The target is acylphosphatase from Actinomycetes: MSTQVRALIWVEGTVQGVGYRWWVTQHAERLGLVGHARNLSDGRVEIEAQGGSEAVQELIDMVTERRPRARRPGYTTGFLVEHHPPRPRAAGFHPW

The starting binder is a nanobody, numbered sequentially along its chain: QVQLQESGGGLVQAGGSLRLSCAASRSISNFYSMNWYRQPPGMQRELVATIKVSGRTKYADSVKGRFTISRDRARNTVYLQMNSLKPEDTGVYYCNAEQGGFSNSREYDYWGQGTQVTVSS

Backbone model:
Amino acid sequence: MSTQVRALIWVEGTVQGVGYRWWVTQHAERLGLVGHARNLSDGRVEIEAQGGSEAVQELIDMVTERRPRARRPGYTTGFLVEHHPPRPRAAGFHPW
Amino acid sequence: QVQLQESGGGLVQAGGSLRLSCAASRSISNFYSMNWYRQPPGMQRELVATIKVSGRTKYADSVKGRFTISRDRARNTVYLQMNSLKPEDTGVYYCNAEQGGFSNSREYDYWGQGTQVTVSS
């Protein structure tokens, strides 16, 4: 079993109002991740992803790749990735 | 501007080990990837190892199992552990950071000055 990890990702670009949060949520659910994808007032999308290390790596790759393997809505111009300790009561992935 | 400074090169006997370091002047959490390239004498620069912001790694076939790329995010530093060195590993080793931003016409990369690695037989 892979080690539980947690990442926070802030994505910049044309990422609000284009289906981006739903795209993130669909892939996070497929990967068995818990967390959220949330529009911020400054135009960024905040993503929290917790789960097995390979699943979290895959989601990070999907949102940070310049040439996405899956169709990714919008247009990404930058990001920041932070790693944090897992939260013990996290459940579900929420497209807030 | 981002500055990258390599260190750890030198002369080593075949079969030996070296660890290269690349210190970045700002957070490596914003780059798509940090990479090691090498330029053997009289040859073109070639990709040796990659670490993506996700932590995922990739290696050239010629170094798989012998070299390990790693990072220390708190120190903004990327490492290349080189084991079981061979004379064909001789060259100038360069650190490279791929800046984020989706631009099909131009990619903004940063390069270090290089550090010489010489493997004697």

Every structure and binding outcome here comes from computation, and nothing has been measured.

The first design is S29R+S54G+G101A. In CDR1, S29 hydrogen-bonds to the backbone of target V81. In CDR2, S54 rests on target Q57 and I60 and hydrogen-bonds to D61, while G101 in CDR3 only grazes the target. This sequence is predicted to bind more loosely, so the starting binder remains the template, the best design so far. R29 gains a salt bridge to target E82, but G54 gives up the bond to D61, and binder N30 and F102 lose hydrogen bonds too. Those losses probably outweigh the gain.

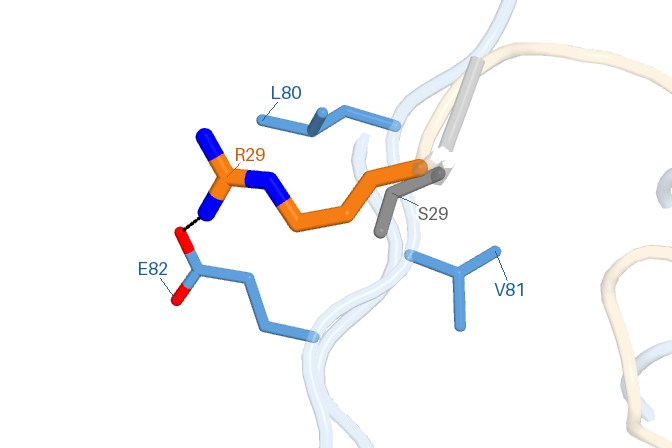
S29R beside target L80, V81 and E82, with the old side chain in gray, the new one in orange and the target in blue. Dashes in these pictures mark polar contacts in a single prediction; the description keeps to bonds found in a majority of the models.

Next is K52H, at a CDR2 lysine that just brushes target D61. Our model estimates that it greatly diminishes binding, and finds no reliable pose. So light a contact doesn't explain the drop, though histidine is shorter and mostly neutral, which may matter beside an acid.

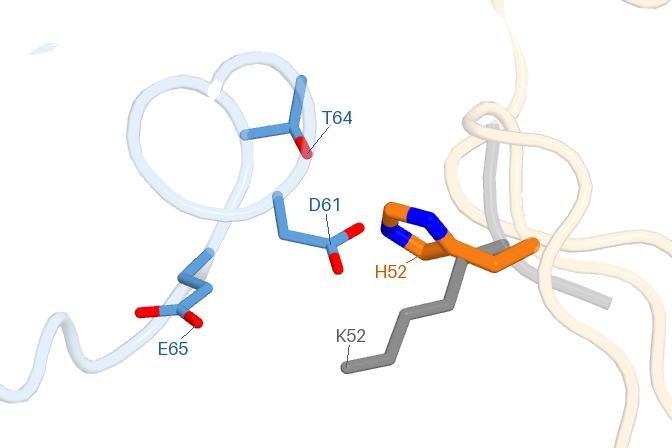
K52H with target D61, T64 and E65.

S29D+G101Y+F102Y changes the serine bonded to target V81, the glycine near R66, and a CDR3 phenylalanine that lies against target R66 and Y75 and pairs backbones with T76. Should the binder carry these mutations, its affinity is expected to fall. It docks differently: Y101 pairs with the backbone of target F79, Y102 moves over to E12 and G78 through L80, and D29 no longer holds V81. Losing that strand pairing may be part of the cost.

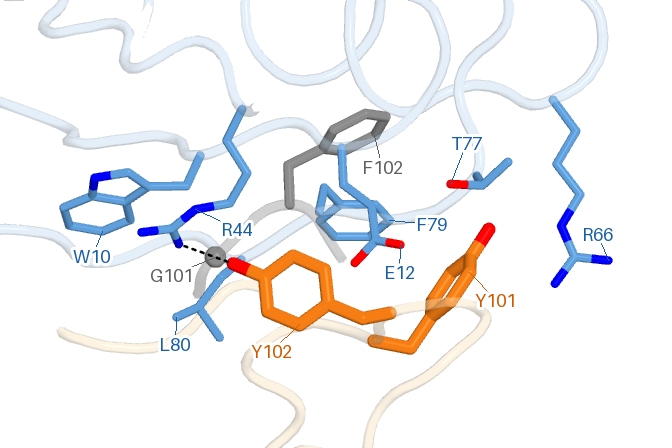
G101Y and F102Y near target E12, R44, F79 and L80, with the old binder laid onto the new pose.

S29N+Q99Y+N104R pairs another change at the V81 contact with two in CDR3, where Q99 skims target R66 and N104 has no lasting contact. Against the template, it likely wins on binding, and it becomes the new template. N29 keeps the backbone bond and also packs against V81. Y99 and R104 add little directly, but CDR3 rearranges: G100 pairs with target F79, and F102 trades its T76 bond for packing on W10 and E12. Any of the three mutations could be responsible.

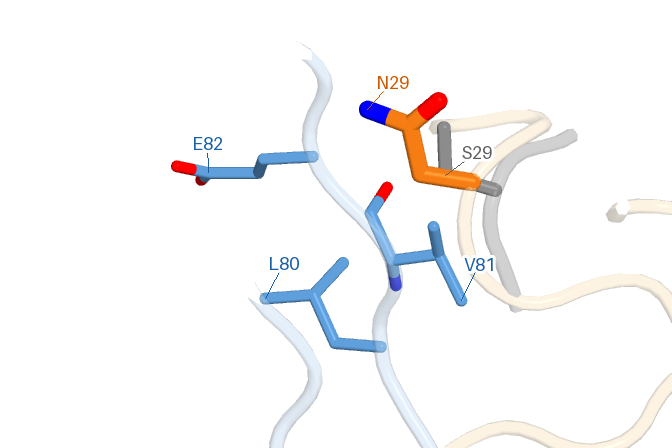
S29N alongside target L80, V81 and E82.

E98L replaces a CDR3 glutamate that began with a salt bridge to target R66 but now hardly reaches it. Predicted affinity turns out higher, and L98 is carried forward. The leucine is just as loosely engaged, while binder R56 gains packing on target E58. The contacts offer little explanation; perhaps a charge without a firm partner is better removed.

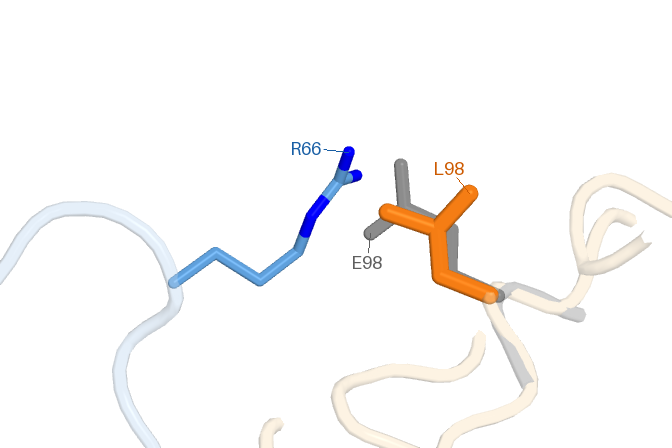
E98L near target R66.

In Y99Q+F102W+Y108E, neither tyrosine has a persistent contact, whereas F102 nestles among target W10, E12, R44 and G78 through L80. The sequence is predicted to bind more loosely and is set aside. W102 moves to target R66 and Y75 through T77, Q99 only grazes R66, and E108 finds no partner. Binder N30 and Y32 both let go of target F79, so the relocation may come at CDR1's expense.

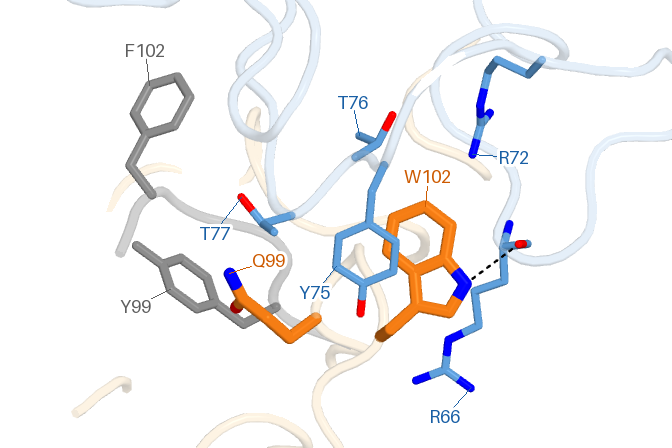
F102W and Y99Q near target R66 and Y75 through T77, with the old binder laid onto the new pose.

Y32E swaps out a CDR1 ring that sits against target T64, R66 and F79. Our model estimates that this weakens binding, so the template stands. E32 packs on target E65 and hydrogen-bonds to the R66 backbone, and binder K52 gains salt bridges to D61 and E65. However, the ring's packing is gone, as are the G100 bond to target F79 and the F102 contact with W10. In this setting the polar gains apparently fall short.

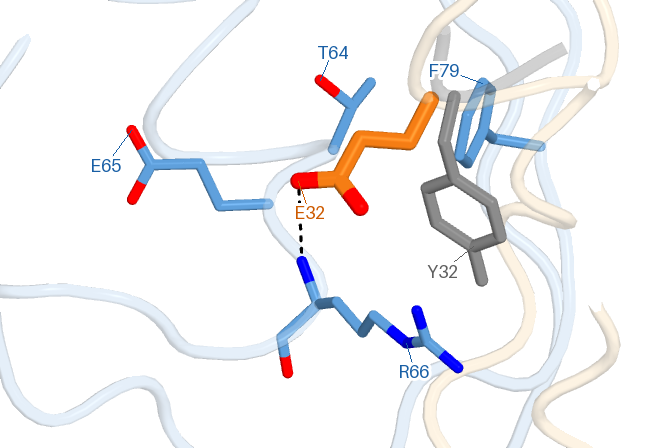
Y32E among target T64, E65, R66 and F79.

N29F+N30M+S54N alters three hydrogen-bonding residues, whose partners on the target are V81, F79 and D61, respectively. With these mutations, affinity is expected to fall sharply. No trustworthy pose emerges. Disturbing the holds on both the target's strand and its helix may be too much, but the individual effects can't be separated here.

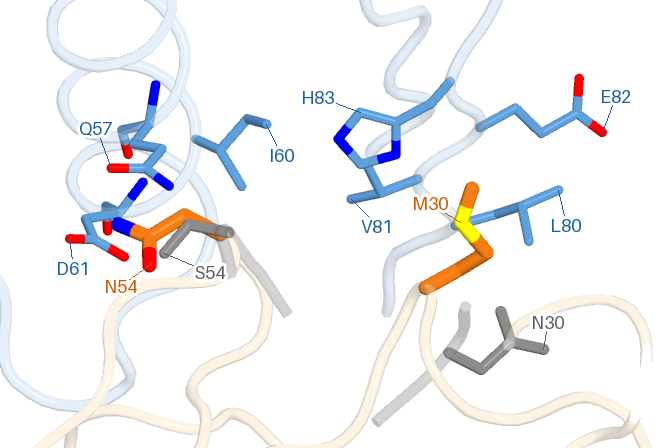
S54N and N30M near target Q57, D61 and L80 through H83, with the variant laid onto the template's pose.

N29R+V53G+F102Y changes the asparagine on target V81, the phenylalanine beside W10 and E12, and a CDR2 valine tucked against target T64, F79 and V81. Against the template, it likely loses by a wide margin, with no dependable docking. Glycine has no side chain to cover the valine's largely hydrophobic patch, a plausible cause, although R29 and Y102 have each appeared in a weaker design already.

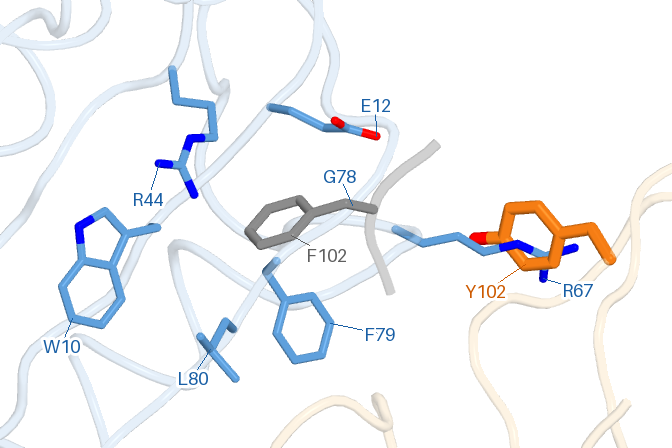
F102Y near target W10, E12, R44 and F79, with the variant laid onto the template's pose.

N29L+L98I+G101R again varies the V81 contact, along with L98, at the fringe of target R66, and G101, which skirts E12 and T77 through F79. Predicted affinity turns out far lower, and the binder's placement is uncertain. Arginine might crowd a turn that suits glycine, or be repelled by target R66, but the other two mutations could matter as much.

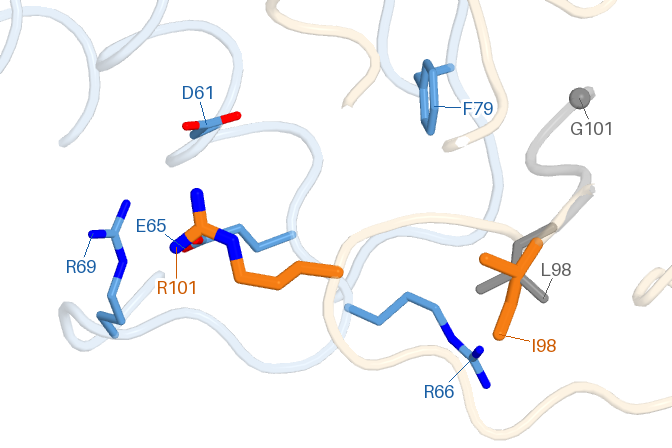
G101R and L98I near target E65, R66, R69 and F79, with the variant laid onto the template's pose.

In F31R+Y32S+S54E, F31 lightly touches target F79, Y32 covers T64, R66 and F79, and S54 bonds to D61. This sequence is predicted to bind much more loosely, without a credible pose. CDR1 loses two aromatic rings, and E54 would put a negative charge beside the target's acidic D61. Either could hurt.

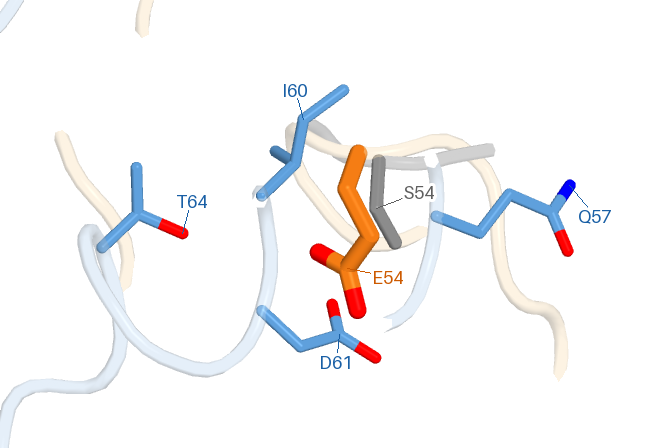
S54E by target Q57, I60, D61 and T64, with the variant laid onto the template's pose.

N30I+Y32E+Y99Q combines two earlier mutations with a change at N30, which hydrogen-bonds to the backbone of target F79. Y32 still lies on T64, R66 and F79, and Y99 has no regular partner. Our model estimates that the combination boosts binding, making it the template. I30 packs on target L80, a good hydrophobic match. E32 again meets target E65 and the R66 backbone, binder K52 forms a salt bridge with D61, and F102 leaves W10 and E12 for R66. Since Y32E alone was predicted to hurt, the gain seems to need N30I, Y99Q or both. I30 is the likelier candidate, as Q99 stays disengaged.

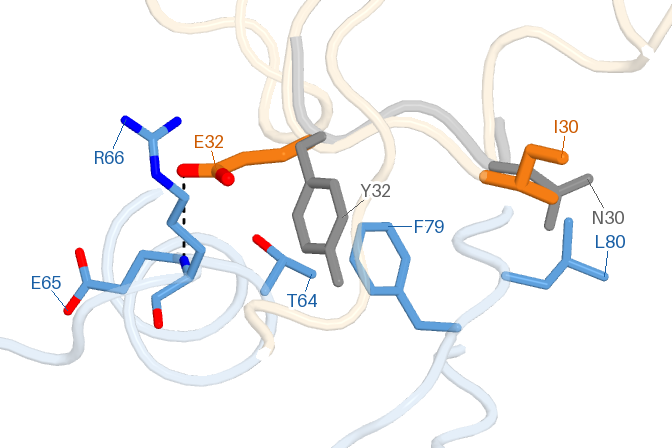
Y32E and N30I with target T64, E65, R66, F79 and L80.

N29D+R56G+F102T touches all three CDRs. N29 holds target V81, F102 leans on R66, and R56 lies along the target helix, forming salt bridges with E58 and D61, though it is also near the positive R69. Should the binder carry this set, its affinity is expected to plunge. The model cannot place it with any certainty. Stripping the arginine from an acidic patch is an obvious suspect, and threonine also offers target R66 less surface than a ring does.

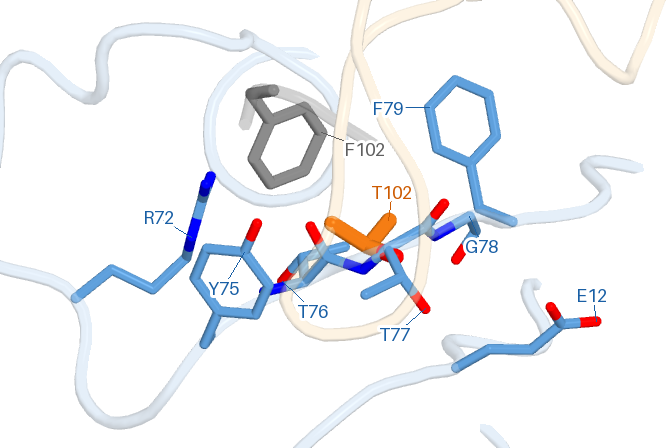
F102T near target R72 and Y75 through F79, with the variant laid onto the template's pose.

N29S+I30S+E32Y rewrites the CDR1 residues that contact target V81, L80, and E65 and R66, respectively. Against the template, it likely loses heavily on binding. The binder slides: S30 pairs with the backbone of target H83, S29 leaves V81, and Y32 settles on I60, T64, F79 and V81. Binder V53 comes off T64 and F79. CDR1 appears to slip out of register along the strand, and the new contacts evidently don't compensate.

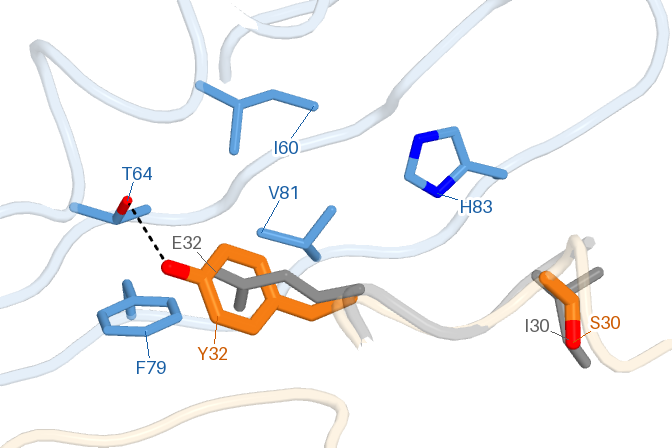
E32Y and I30S near target I60, T64, F79, V81 and H83, with the old binder laid onto the new pose.

F102W on its own enlarges the ring that rests on target R66. Predicted affinity turns out about the same, and the template is unchanged. W102 keeps R66, adds packing on target Y75 and pairs backbones with T76. The site seems to have room for tryptophan, but the extra contacts bring no clear benefit.

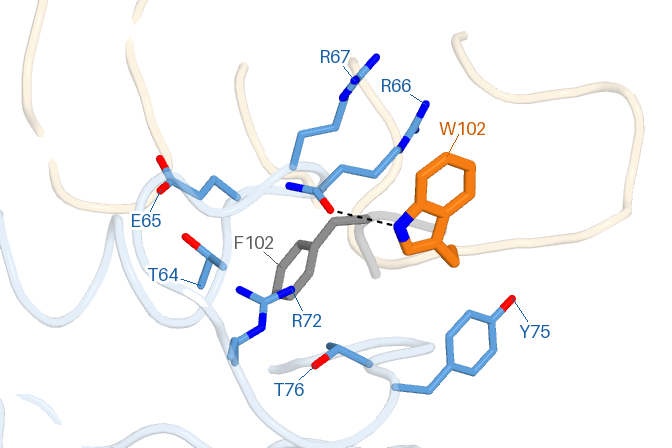
F102W with target R66, R67, Y75 and T76.

F102W+Y108E+D109Q joins that same swap at target R66 with changes to two CDR3 residues that have no stable contact. The sequence is predicted to bind more tightly and becomes the template. E108 forms a salt bridge with target R66, and L98 now packs against that arginine too. W102 hydrogen-bonds to its backbone while engaging R67, Y75 and T76, and Q109 stays free. Because F102W alone tied, the gain probably involves the other mutations, most plausibly E108. Context matters, though: W102 and E108 also appeared together in a weaker design, where the salt bridge never formed.

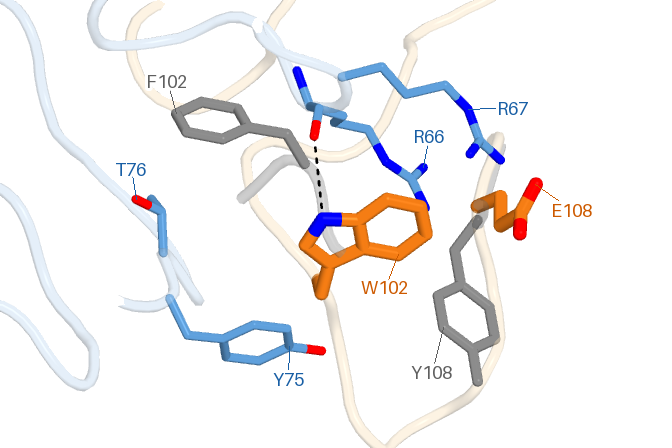
F102W and Y108E with target R66, R67, Y75 and T76, with the old binder laid onto the new pose.

F31I+G101S+W102L changes two marginal contacts, F31 near target F79 and G101 near R66 and T76 through F79, plus the tryptophan spanning R66, R67, Y75 and T76. Our model estimates that this reduces binding. I31 and S101 remain peripheral, L102 merely brushes target T77, and L98 loses its packing on R66. Leucine is probably too small to support the cluster around that arginine.

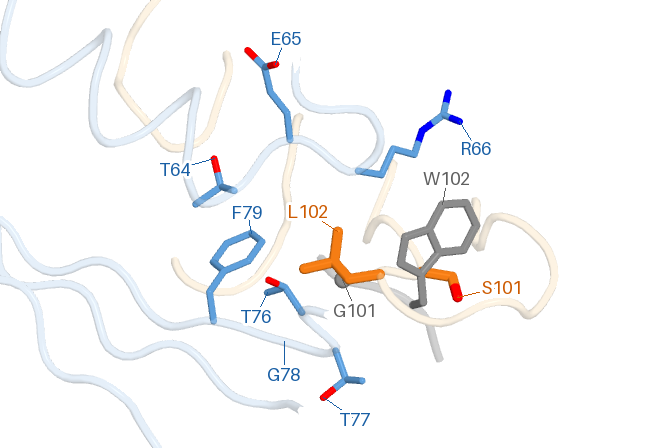
W102L and G101S near target R66 and T76 through F79.

S54N singles out the serine that fits against target Q57 and I60 and hydrogen-bonds to D61. With asparagine there, affinity is expected to drop steeply, and no convincing pose is found. Asparagine can also donate a hydrogen bond, so size or geometry is the likely problem. This mutation could also account for the earlier result with N29F+N30M+S54N.

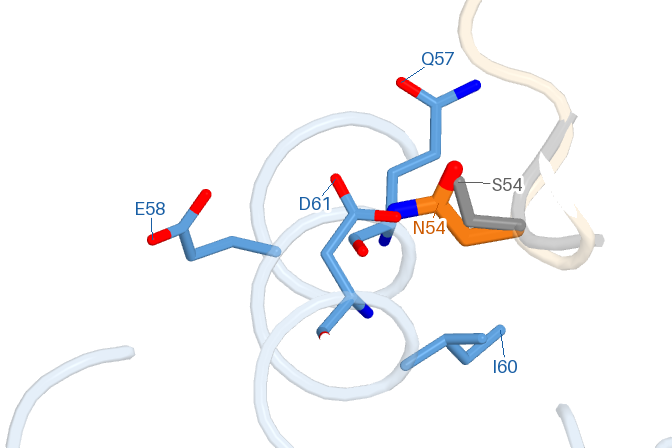
S54N by target Q57, E58, I60 and D61, with the variant laid onto the template's pose.

The best design overall carries S29N+N30I+Y32E+E98L+F102W+N104R+Y108E+D109Q. It has a confidently modelled interface and is predicted to bind far better than the starting nanobody: QVQLQESGGGLVQAGGSLRLSCAASRSINIFESMNWYRQPPGMQRELVATIKVSGRTKYADSVKGRFTISRDRARNTVYLQMNSLKPEDTGVYYCNALQGGWSRSREEQYWGQGTQVTVSS

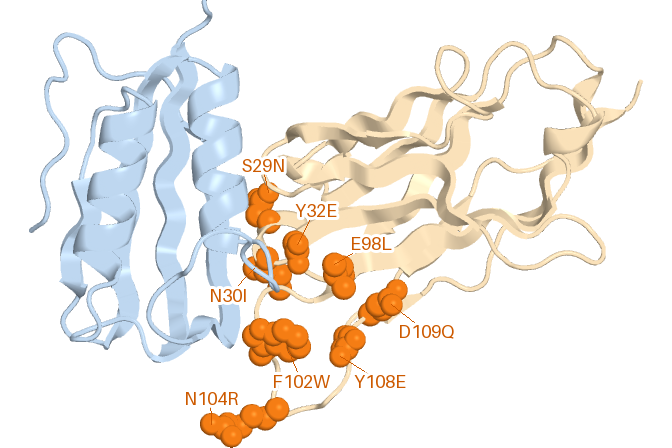
The final complex, with the target in pale blue, the binder in pale orange and the side chains that differ from the start as orange spheres.

The predictions favor a binder that grips three neighboring parts of this target. On the acidic helix, they favor positive charges in CDR2, with K52 meeting target D61 and R56 meeting E54, E58 and D61. Between them, binder V53 supplies hydrophobic packing on target T64, F79 and V81, and position 54 suits a small hydrogen-bond donor, serine.

Along the target's strand, they favor N29 pairing with the V81 backbone and a hydrophobic I30 against L80, with framework R73 resting on target H83. Around target R66, they favor a large aromatic at binder position 102, leucine at 98 and an acid at 108. E32 bonds to the R66 backbone, but is favored only in company with other mutations.

The clearest things to avoid are K52H and S54N, each predicted to be very damaging alone. Designs that strip the side chain from V53 or R56, shrink the ring at 102, or replace G101 also fare worse in the predictions, though those changes never came singly.